Our target was a calcium-binding protein from Chloroflexota: MKPIPEDKAREERIGEITADANDIEEIMMGWFAYLDDSIVFPFEAECIEQEQISPLRKGEKVTALELLSEEDSRNDFFVLIEWSGRKMGVPLAQLKPLKVSKETKQAIEDWQYWKARGYEF

Our starting binder was an antibody Fv, with heavy-chain and light-chain variable domains: VH: EVQLVQSGAEVKKPGESLKISCKGSGYILNNEFIGWVRQMPGKGLEWMGMILPYLGMTRYSPSFQGQVTISADKSITTAYLQWSSLKASDTAMYYCARLASEKKTLALDPWGQGTLVTVSS VL: DIVMTQTPLSSPVTLGQPASISCRSSQSIVPDSIFNSLSWLQQRPGQPPRLLIYKISNRFSGVPDRFSGSGAGTDFTLKISRVEAEDVGVYYCMQRDLTKVTFGGGTKVEIK

The two are predicted to dock like this:
């Protein structure tokens, strides 16, 4: 498995997100603050990756409603979606945002980058 | 309208324990940070730390790490500040405040009314 | 760690005259940054602090237009165009950097 190339701008933002963090909890708090401050809900999204924890398949379109907090998640962030009139939580990283602000797109892509780099809390 | 209501003034002796509270009213967002601020008599504001109530995750100012415990009960939207053994130097006004991100202000609003803690022999 | 330095420590002013309060950050604050912001708080005697200005120059709801904030980089200013009796109190600048918060030392505004 090849790691994705380093992106200097994203690494700089990640450096700020994790700055002076003393443990995993503080790293996660920094990410939560960044994502919560930057992502504007609701937004339309398209699934770009299948994951075992999620029923979504590639190309399925959903409405993302809010950022979820999961105490026992596997160091991941979930969003509440509306899909065919039903609501459920899915990983943020599997969603490509559609027609969103630059700030919202950047935050989601930075999180996807963190996951793709194999970084962990 | 969100309001933060703090528990009443306390008069304690050195060595006693204390837990003071900060309860949100109206729509309290468990996905928002609640911070604690100390103001010693005649002095300025000091940041103590914060909690994300939904996850129970905390970040302490270095000066207060290990000196106090910040906690929350998300089921009643209440944050707590706790001492296991009070000192005379803990005499101060203690405020809670919300770190607002909902409006993208990134500021402290609203503030609780304050809890005066007096520790004397 | 970020240090916020306020000047003056005390600002006695005549009613109806302007007041100007400075705040210097040890680290640069970029306008419209999504990572950090600078705010101004007012604490009237015997009251909790309250938000006046957020993101350098935005007046919070209900704040009179005689209050204005400005600045860039490391240097920020709160101005009161015409001081009124109700403006007596201590003013704090505050920087938030995601999950880190730092206050300035405060500036007391009083009527002479």
């Amino acid at each position: 498995m090849k790691p994705i190339p380093e992106d200097k701008a994203r690494e700089e933002r990640i450096g700020e997100i994790t700055a002076d963090a003393n443990d995993i909890e503080e790293i996660m708090m920094g990410w939560f603050a960044y994502l919560d401050d930057s992502i504007v809900f609701p937004f339309e999204a398209e699934c770009i990756e299948q994951e075992q924890i999620s029923p979504l398949r590639k190309g399925e379109k959903v409405t993302a409603l809010e950022l979820l907090s999961e105490e026992d998640s596997r160091n991941d962030f979930f969003v509440l979606i509306e899909w065919s009139g039903r609501k459920m939580g899915v990983p943020l990283a599997q969603l490509k945002p559609l027609k969103v602000s630059k700030e919202t797109k950047q935050a989601i892509e930075d999180w996807q980058y963190w996951k793709a780099r194999g970084y962990e809390f | 309208e969100v309001q933060l209501v703090q528990s009443g003034a306390e008069v304690k002796k050195p060595g006693e324990s204390l837990k003071i509270s900060c309860k949100g009213s109206g729509y309290i967002l468990n996905n928002e940070f609640i911070g604690w601020v100390r103001q010693m008599p005649g002095k300025g504001l000091e940041w103590m730390g914060m909690i994300l109530p939904y996850l129970g995750m905390t970040r302490y100012s270095p000066s207060f790490q290990g000196q106090v415990t910040i906690s929350a009960d998300k089921s009643i939207t209440t944050a707590y500040l706790q001492w296991s053994s009070l000192k005379a130097s803990d005499t101060a006004m203690y405020y809670c405040a919300r770190l607002a991100s909902e409006k993208k202000t990134l500021a402290l609003d609203p503030w609780g009314q304050g809890t005066l803690v007096t520790v004397s022999s | 760690d970020i240090v916020m330095t306020q000047t003056p420590l005390s600002s006695p002013v005549t009613l109806g005259q302007p007041a100007s309060i400075s705040c210097r950050s040890s680290q640069s604050i970029v306008p419209d940054s999504i990572f950090n912001s600078l705010s101004w708080l007012q604490q009237r005697p015997g009251q909790p602090p309250r938000l006046l200005i957020y993101k350098i120059s935005n007046r919070f709801s209900g704040v009179p237009d005689r209050f204005s904030g400005s600045g860039a980089g490391t240097d920020f200013t709160l101005k009161i165009s015409r001081v009124e009796a109700e403006d007596v109190g201590v003013y704090y600048c505050m920087q938030r950097d995601l999950t880190k918060v730092t206050f300035g030392g405060g500036t007391k505004v009083e009527i002479k």

The site lay mostly along helices, where the target's hydrophobic I17, M28, M29, F32 and A33 sat among the acidic D20, D23, E25, E26, D36 and D37. Beside them ran a stretch of strand and loop, from L67 to F78.

Every structure and binding effect here was a computer model's guess, presumably a reasonable one, and none was measured. Residues were numbered sequentially along each chain, and each mutant was made from and compared with the best design so far, the parent sequence.

## Mutant 1: heavy-chain M57E

We began in CDR-H2 with heavy-chain M57E, replacing a methionine that rested against target E25, M28 and M29. The mutant came out far behind in the prediction, with no reliable pose to inspect. Most likely, a carboxylate was a poor match for two methionines and another acid.

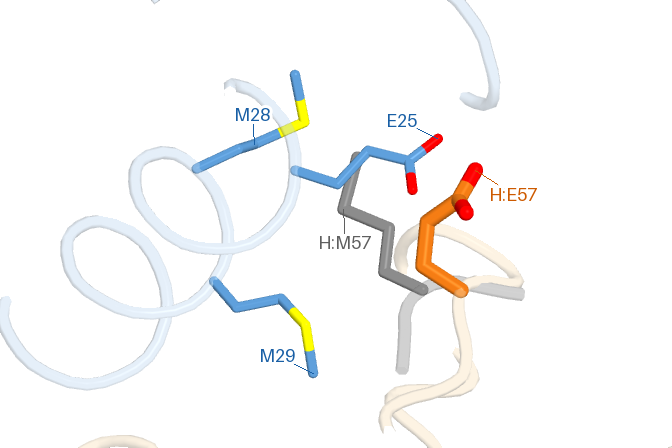
Heavy-chain M57E, with the old side chain in gray, the new one in orange, and target E25, M28 and M29 in blue. Throughout, dashed lines are the polar contacts of just the one model drawn; only those that persist from model to model count as bonds in the text.

## Mutant 2: heavy-chain N31Y

In CDR-H1, heavy-chain N31Y replaced an asparagine that touched target F32 and hydrogen-bonded to S69 and the L67 backbone. The prediction put this mutant behind and left its placement uncertain. Perhaps the bulkier tyrosine could not reproduce those short polar links.

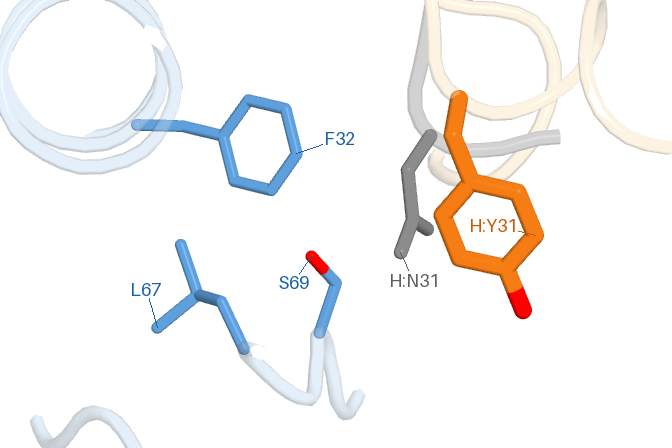
Heavy-chain N31Y beside target F32, L67 and S69.

## Mutant 3: heavy-chain F33V, M57N and T58F

Three heavy-chain changes came together: F33V, M57N and T58F. F33 had covered target M29, F32 and A33, M57 had met E25, M28 and M29, and T58 had grazed E25, E26 and M29. This combination fell far behind in the prediction. No trustworthy pose emerged, and although lost hydrophobic contact was a plausible cause, no single change could be blamed.

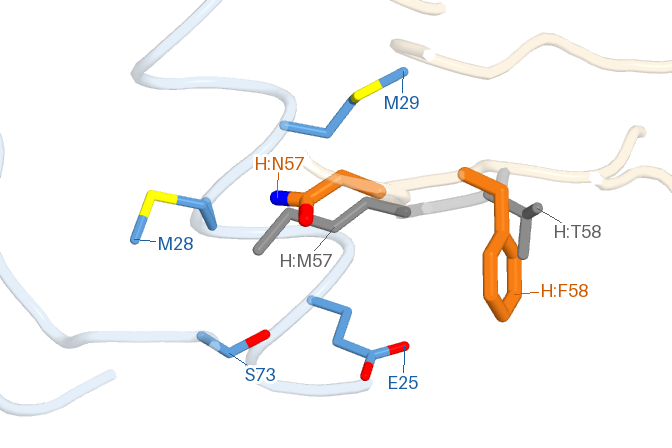
Heavy-chain M57N and T58F with target E25, M28, M29 and S73.

## Mutant 4: heavy-chain K104R

In CDR-H3, heavy-chain K104R exchanged a lysine that only brushed target D37. It came out about level in the prediction and was not kept. The arginine found no lasting partner, suggesting that neither side chain contributed much.

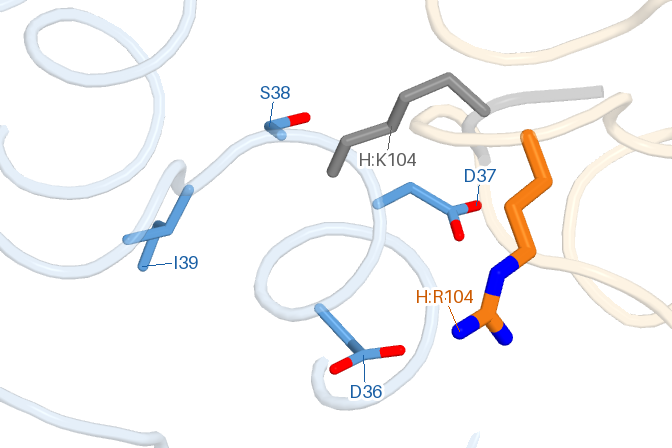
Heavy-chain K104R near target D36, D37, S38 and I39.

## Mutant 5: heavy-chain L52F

Heavy-chain L52F enlarged a CDR-H2 leucine that leaned on target F32. In the prediction it landed far behind, without a dependable pose. Both residues were hydrophobic, so the trouble was probably the size or shape of the ring.

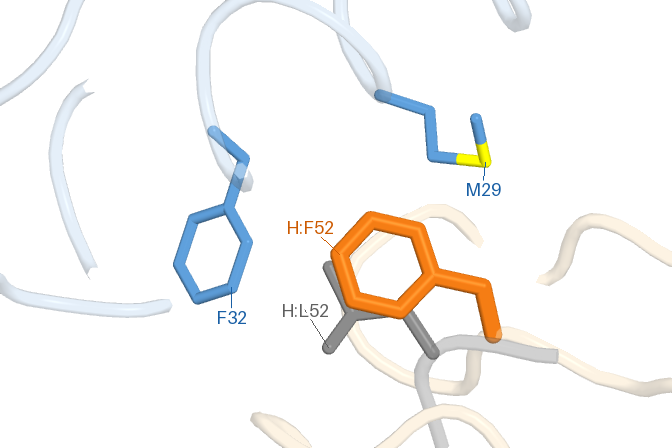
Heavy-chain L52F with target M29 and F32.

## Mutant 6: heavy-chain E102F

Still working from the starting sequence, heavy-chain E102F replaced a CDR-H3 glutamate with no stable hold on the target. This mutant came out far ahead in the prediction and became the parent sequence.

The phenylalanine only skimmed target D37, but the pose shifted. Heavy-chain L52 gained contact with target M29, and heavy-chain Y54 with target F32 and L67, while some links to target S69 and D20 disappeared. The ring's own contact hardly explained the gain. Removing a negative charge near an acidic surface may have let the antibody settle better.

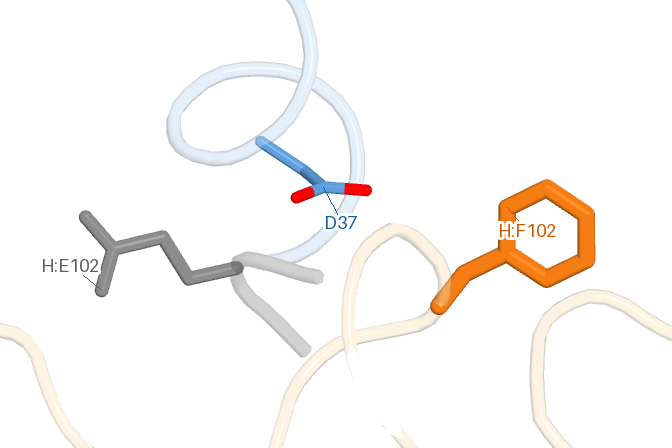
Heavy-chain E102F near target D37, with the old binder laid onto the new pose.

## Mutant 7: heavy-chain L29I

Heavy-chain L29I altered a CDR-H1 residue that made no consistent target contact. The prediction was roughly a tie, and leucine stayed. Isoleucine also remained off the interface, which probably explained the tie, despite small rearrangements around heavy-chain Y54.

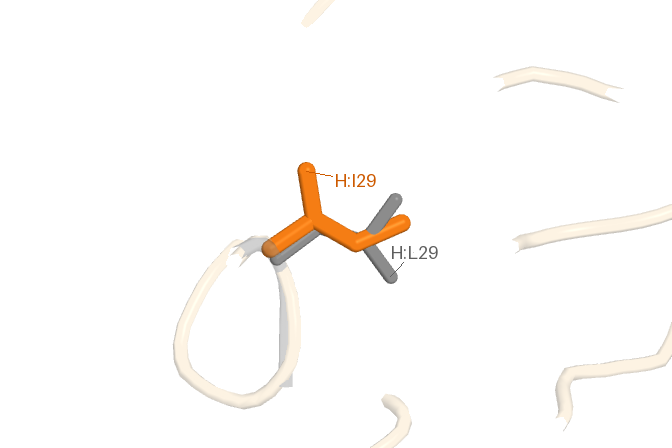
Heavy-chain L29I, with no target residue close enough to draw.

## Mutant 8: heavy-chain Y54G and G56L, light-chain D97R

Here heavy-chain Y54G and G56L accompanied light-chain D97R, in CDR-L3. The tyrosine had spread across target F32, L67, L68, S69 and F77, the glycine had no regular partner, and the aspartate sat against the like-charged target D20. Together, the changes came out behind in the prediction.

Light-chain R97 formed a salt bridge with target D20, but heavy-chain G54 retained only a backbone hydrogen bond to target S69, and the new leucine scarcely reached target E71. Losing the ring plausibly outweighed the better charge pairing.

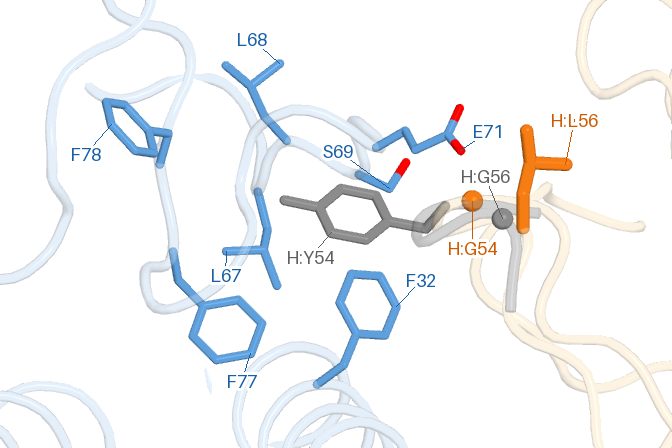
Heavy-chain Y54G and G56L with target F32, L67, L68, S69, E71, F77 and F78.

## Mutant 9: heavy-chain R59D

Heavy-chain R59D reversed the charge of a CDR-H2 arginine that formed salt bridges with target D23, E25 and E26 and lay against M29. The prediction left this mutant far behind. The bridges vanished, the aspartate sat near target E26, and the pose moved, all consistent with attraction turning into repulsion.

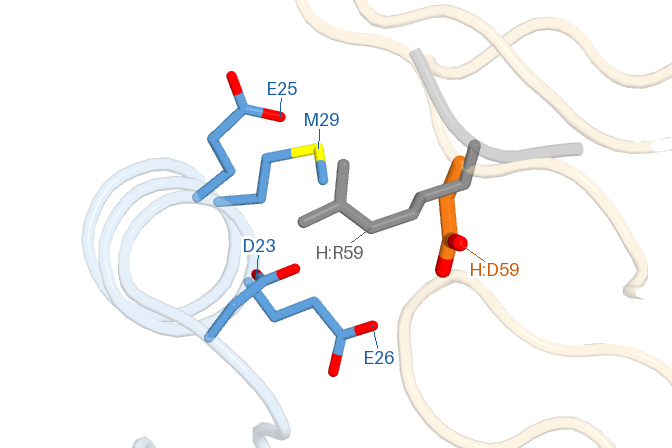
Heavy-chain R59D among target D23, E25, E26 and M29.

## Mutant 10: heavy-chain Y54R, L55F and R59K

Next came heavy-chain Y54R, L55F and R59K. These replaced the broadly packed tyrosine, a leucine touching target M28 and M29, and the arginine with three acidic partners. The trio finished behind in the prediction.

Heavy-chain R54 kept some of the tyrosine's contacts but lost target F77, while heavy-chain F55 met target M28 and F32. The lysine bridged only to target D23, so positive charge alone may not have substituted for arginine's broad guanidinium group, though the changes could not be separated.

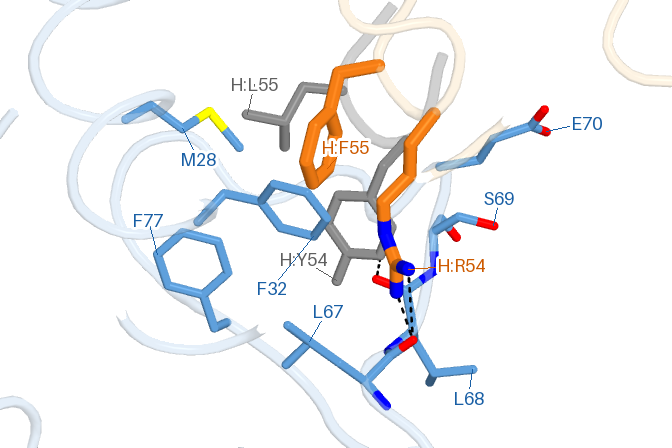
Heavy-chain Y54R and L55F with target M28, F32, L67, L68, S69, E70 and F77.

## Mutant 11: heavy-chain K103S

Heavy-chain K103S shortened a CDR-H3 lysine that formed a salt bridge with target E103 and bonded through its backbone to target D37. It drew about even in the prediction, so the parent sequence stood. Serine kept the backbone bond and added its own hydrogen bond to target D37, possibly offsetting the lost bridge.

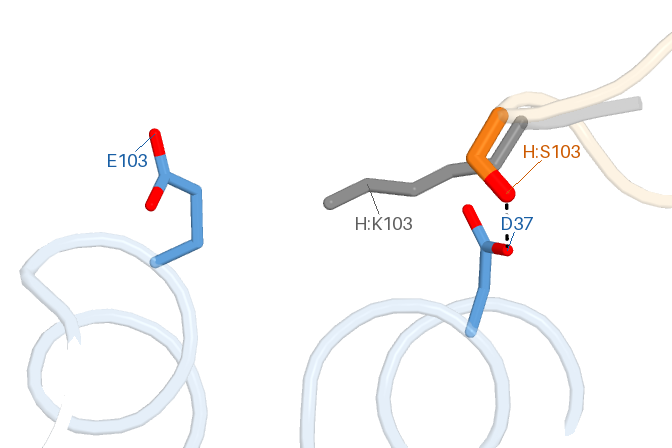
Heavy-chain K103S beside target D37 and E103.

## Mutant 12: heavy-chain R59H, S101H and K103N

Heavy-chain R59H, S101H and K103N involved two acidic patches. The arginine had engaged target D23, E25 and E26, the serine D37, and the lysine D37 and E103. This mutant trailed far behind in the prediction and could not be placed with confidence. Losing the arginine's bridges was a reasonable suspect, since histidine is usually uncharged, but the other changes may have contributed.

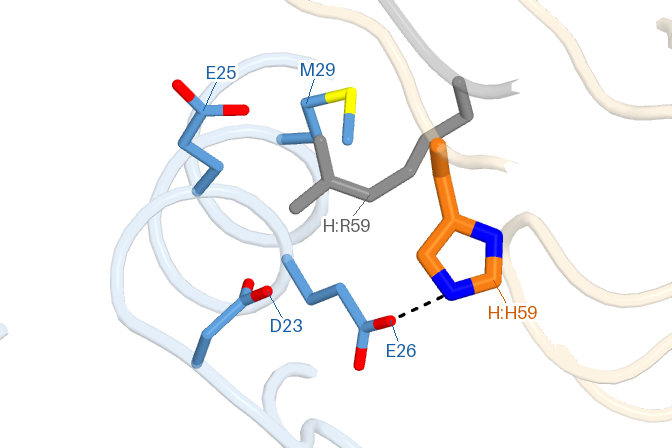
Heavy-chain R59H with target D23, E25, E26 and M29.

## Mutant 13: heavy-chain Y54G and M57L, light-chain D97R

Heavy-chain Y54G and light-chain D97R returned, now with heavy-chain M57L. They replaced, respectively, the ring spanning target F32 and the nearby loop, the acid beside target D20, and the methionine on target E25, M28 and M29. The prediction placed the set behind.

The bridge to target D20 formed again, but the glycine only grazed the loop, and the leucine missed target M28. Both mutants with glycine at this position had now lost ground, which pointed to the missing ring, although both also carried light-chain D97R.

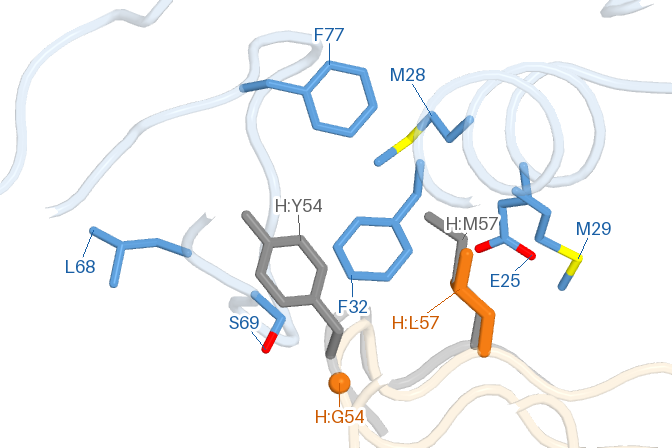
Heavy-chain Y54G and M57L with target E25, M28, M29, F32, L68, S69 and F77.

## Mutant 14: heavy-chain S101K

Heavy-chain S101K lengthened the CDR-H3 serine that touched and hydrogen-bonded to target D37. It came out ahead in the prediction and joined E102F in the parent sequence.

The lysine stayed against target D37 and formed a salt bridge with D36, while heavy-chain F33 and F102 gained contact with target F32 and A33, respectively. A long, positive side chain apparently suited this pair of acids.

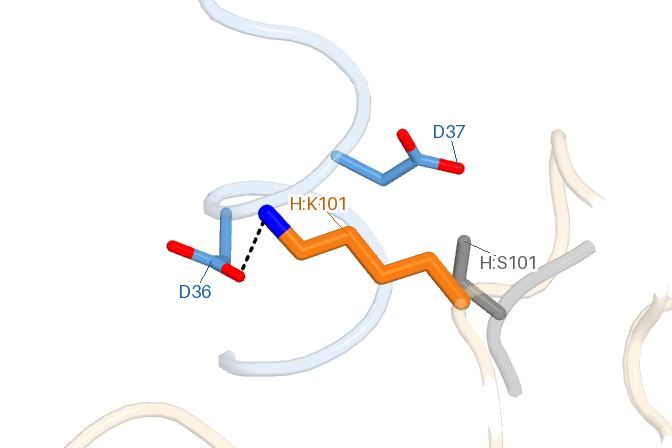
Heavy-chain S101K beside target D36 and D37.

## Mutant 15: heavy-chain L55F, M57F and L106G

Heavy-chain L55F, M57F and L106G arrived together. L55 and M57 had shared target M28 and M29, with M57 also touching E25, while L106, in CDR-H3, by now had no persistent contact. The mutant moved ahead in the prediction, and all three changes were kept.

Heavy-chain F55 lay against target M28, R74 and F77, and heavy-chain F57 against target E25, M29 and R74. The glycine stayed clear of the target. The rings may have helped by spanning helix and loop, since aromatic faces can pair well with arginine, but no change was tested alone.

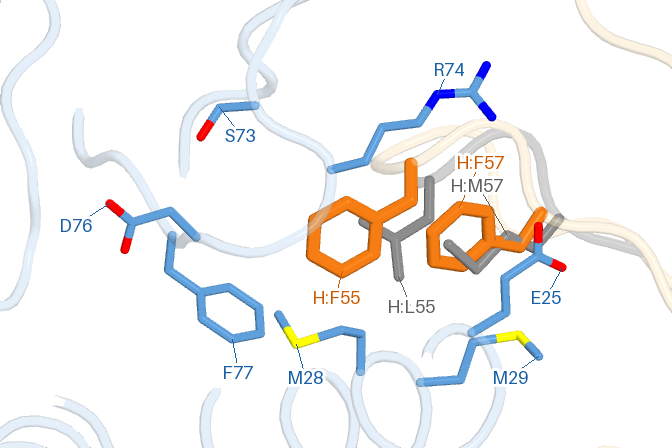
Heavy-chain L55F and M57F with target E25, M28, M29, S73, R74, D76 and F77.

## The design and its site

The best design carried heavy-chain L55F, M57F, S101K, E102F and L106G, and came out far ahead of the start in the prediction, with a confidently modelled interface: VH: EVQLVQSGAEVKKPGESLKISCKGSGYILNNEFIGWVRQMPGKGLEWMGMILPYFGFTRYSPSFQGQVTISADKSITTAYLQWSSLKASDTAMYYCARLAKFKKTGALDPWGQGTLVTVSS VL: DIVMTQTPLSSPVTLGQPASISCRSSQSIVPDSIFNSLSWLQQRPGQPPRLLIYKISNRFSGVPDRFSGSGAGTDFTLKISRVEAEDVGVYYCMQRDLTKVTFGGGTKVEIK

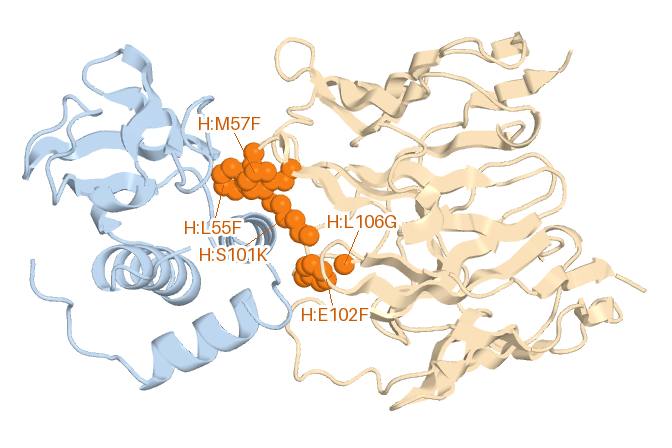
The whole final complex, with the target pale blue, the binder pale orange, and side chains differing from the start as orange spheres.

So what did this target want? The predictions favored a hydrophobic heavy-chain surface over target M28, M29, F32 and the adjoining loop. That meant leucine at heavy-chain 52 and, on evidence from combined changes, aromatic rings at 33, 54, 55 and 57, with a small polar residue at 31. Light-chain I34, F35, L98 and T99 added packing but were never varied.

Around that surface, they favored positive charge: heavy-chain R59 facing target D23, E25 and E26, and heavy-chain K101 facing target D36. Heavy-chain 102 did far better as phenylalanine than as glutamate, while 29, 103 and 104 tolerated the single changes tried. The things to avoid in the heavy chain, by these predictions, were acids at 57, 59 or 102, bulky rings at 31 or 52, and probably the loss of tyrosine at 54.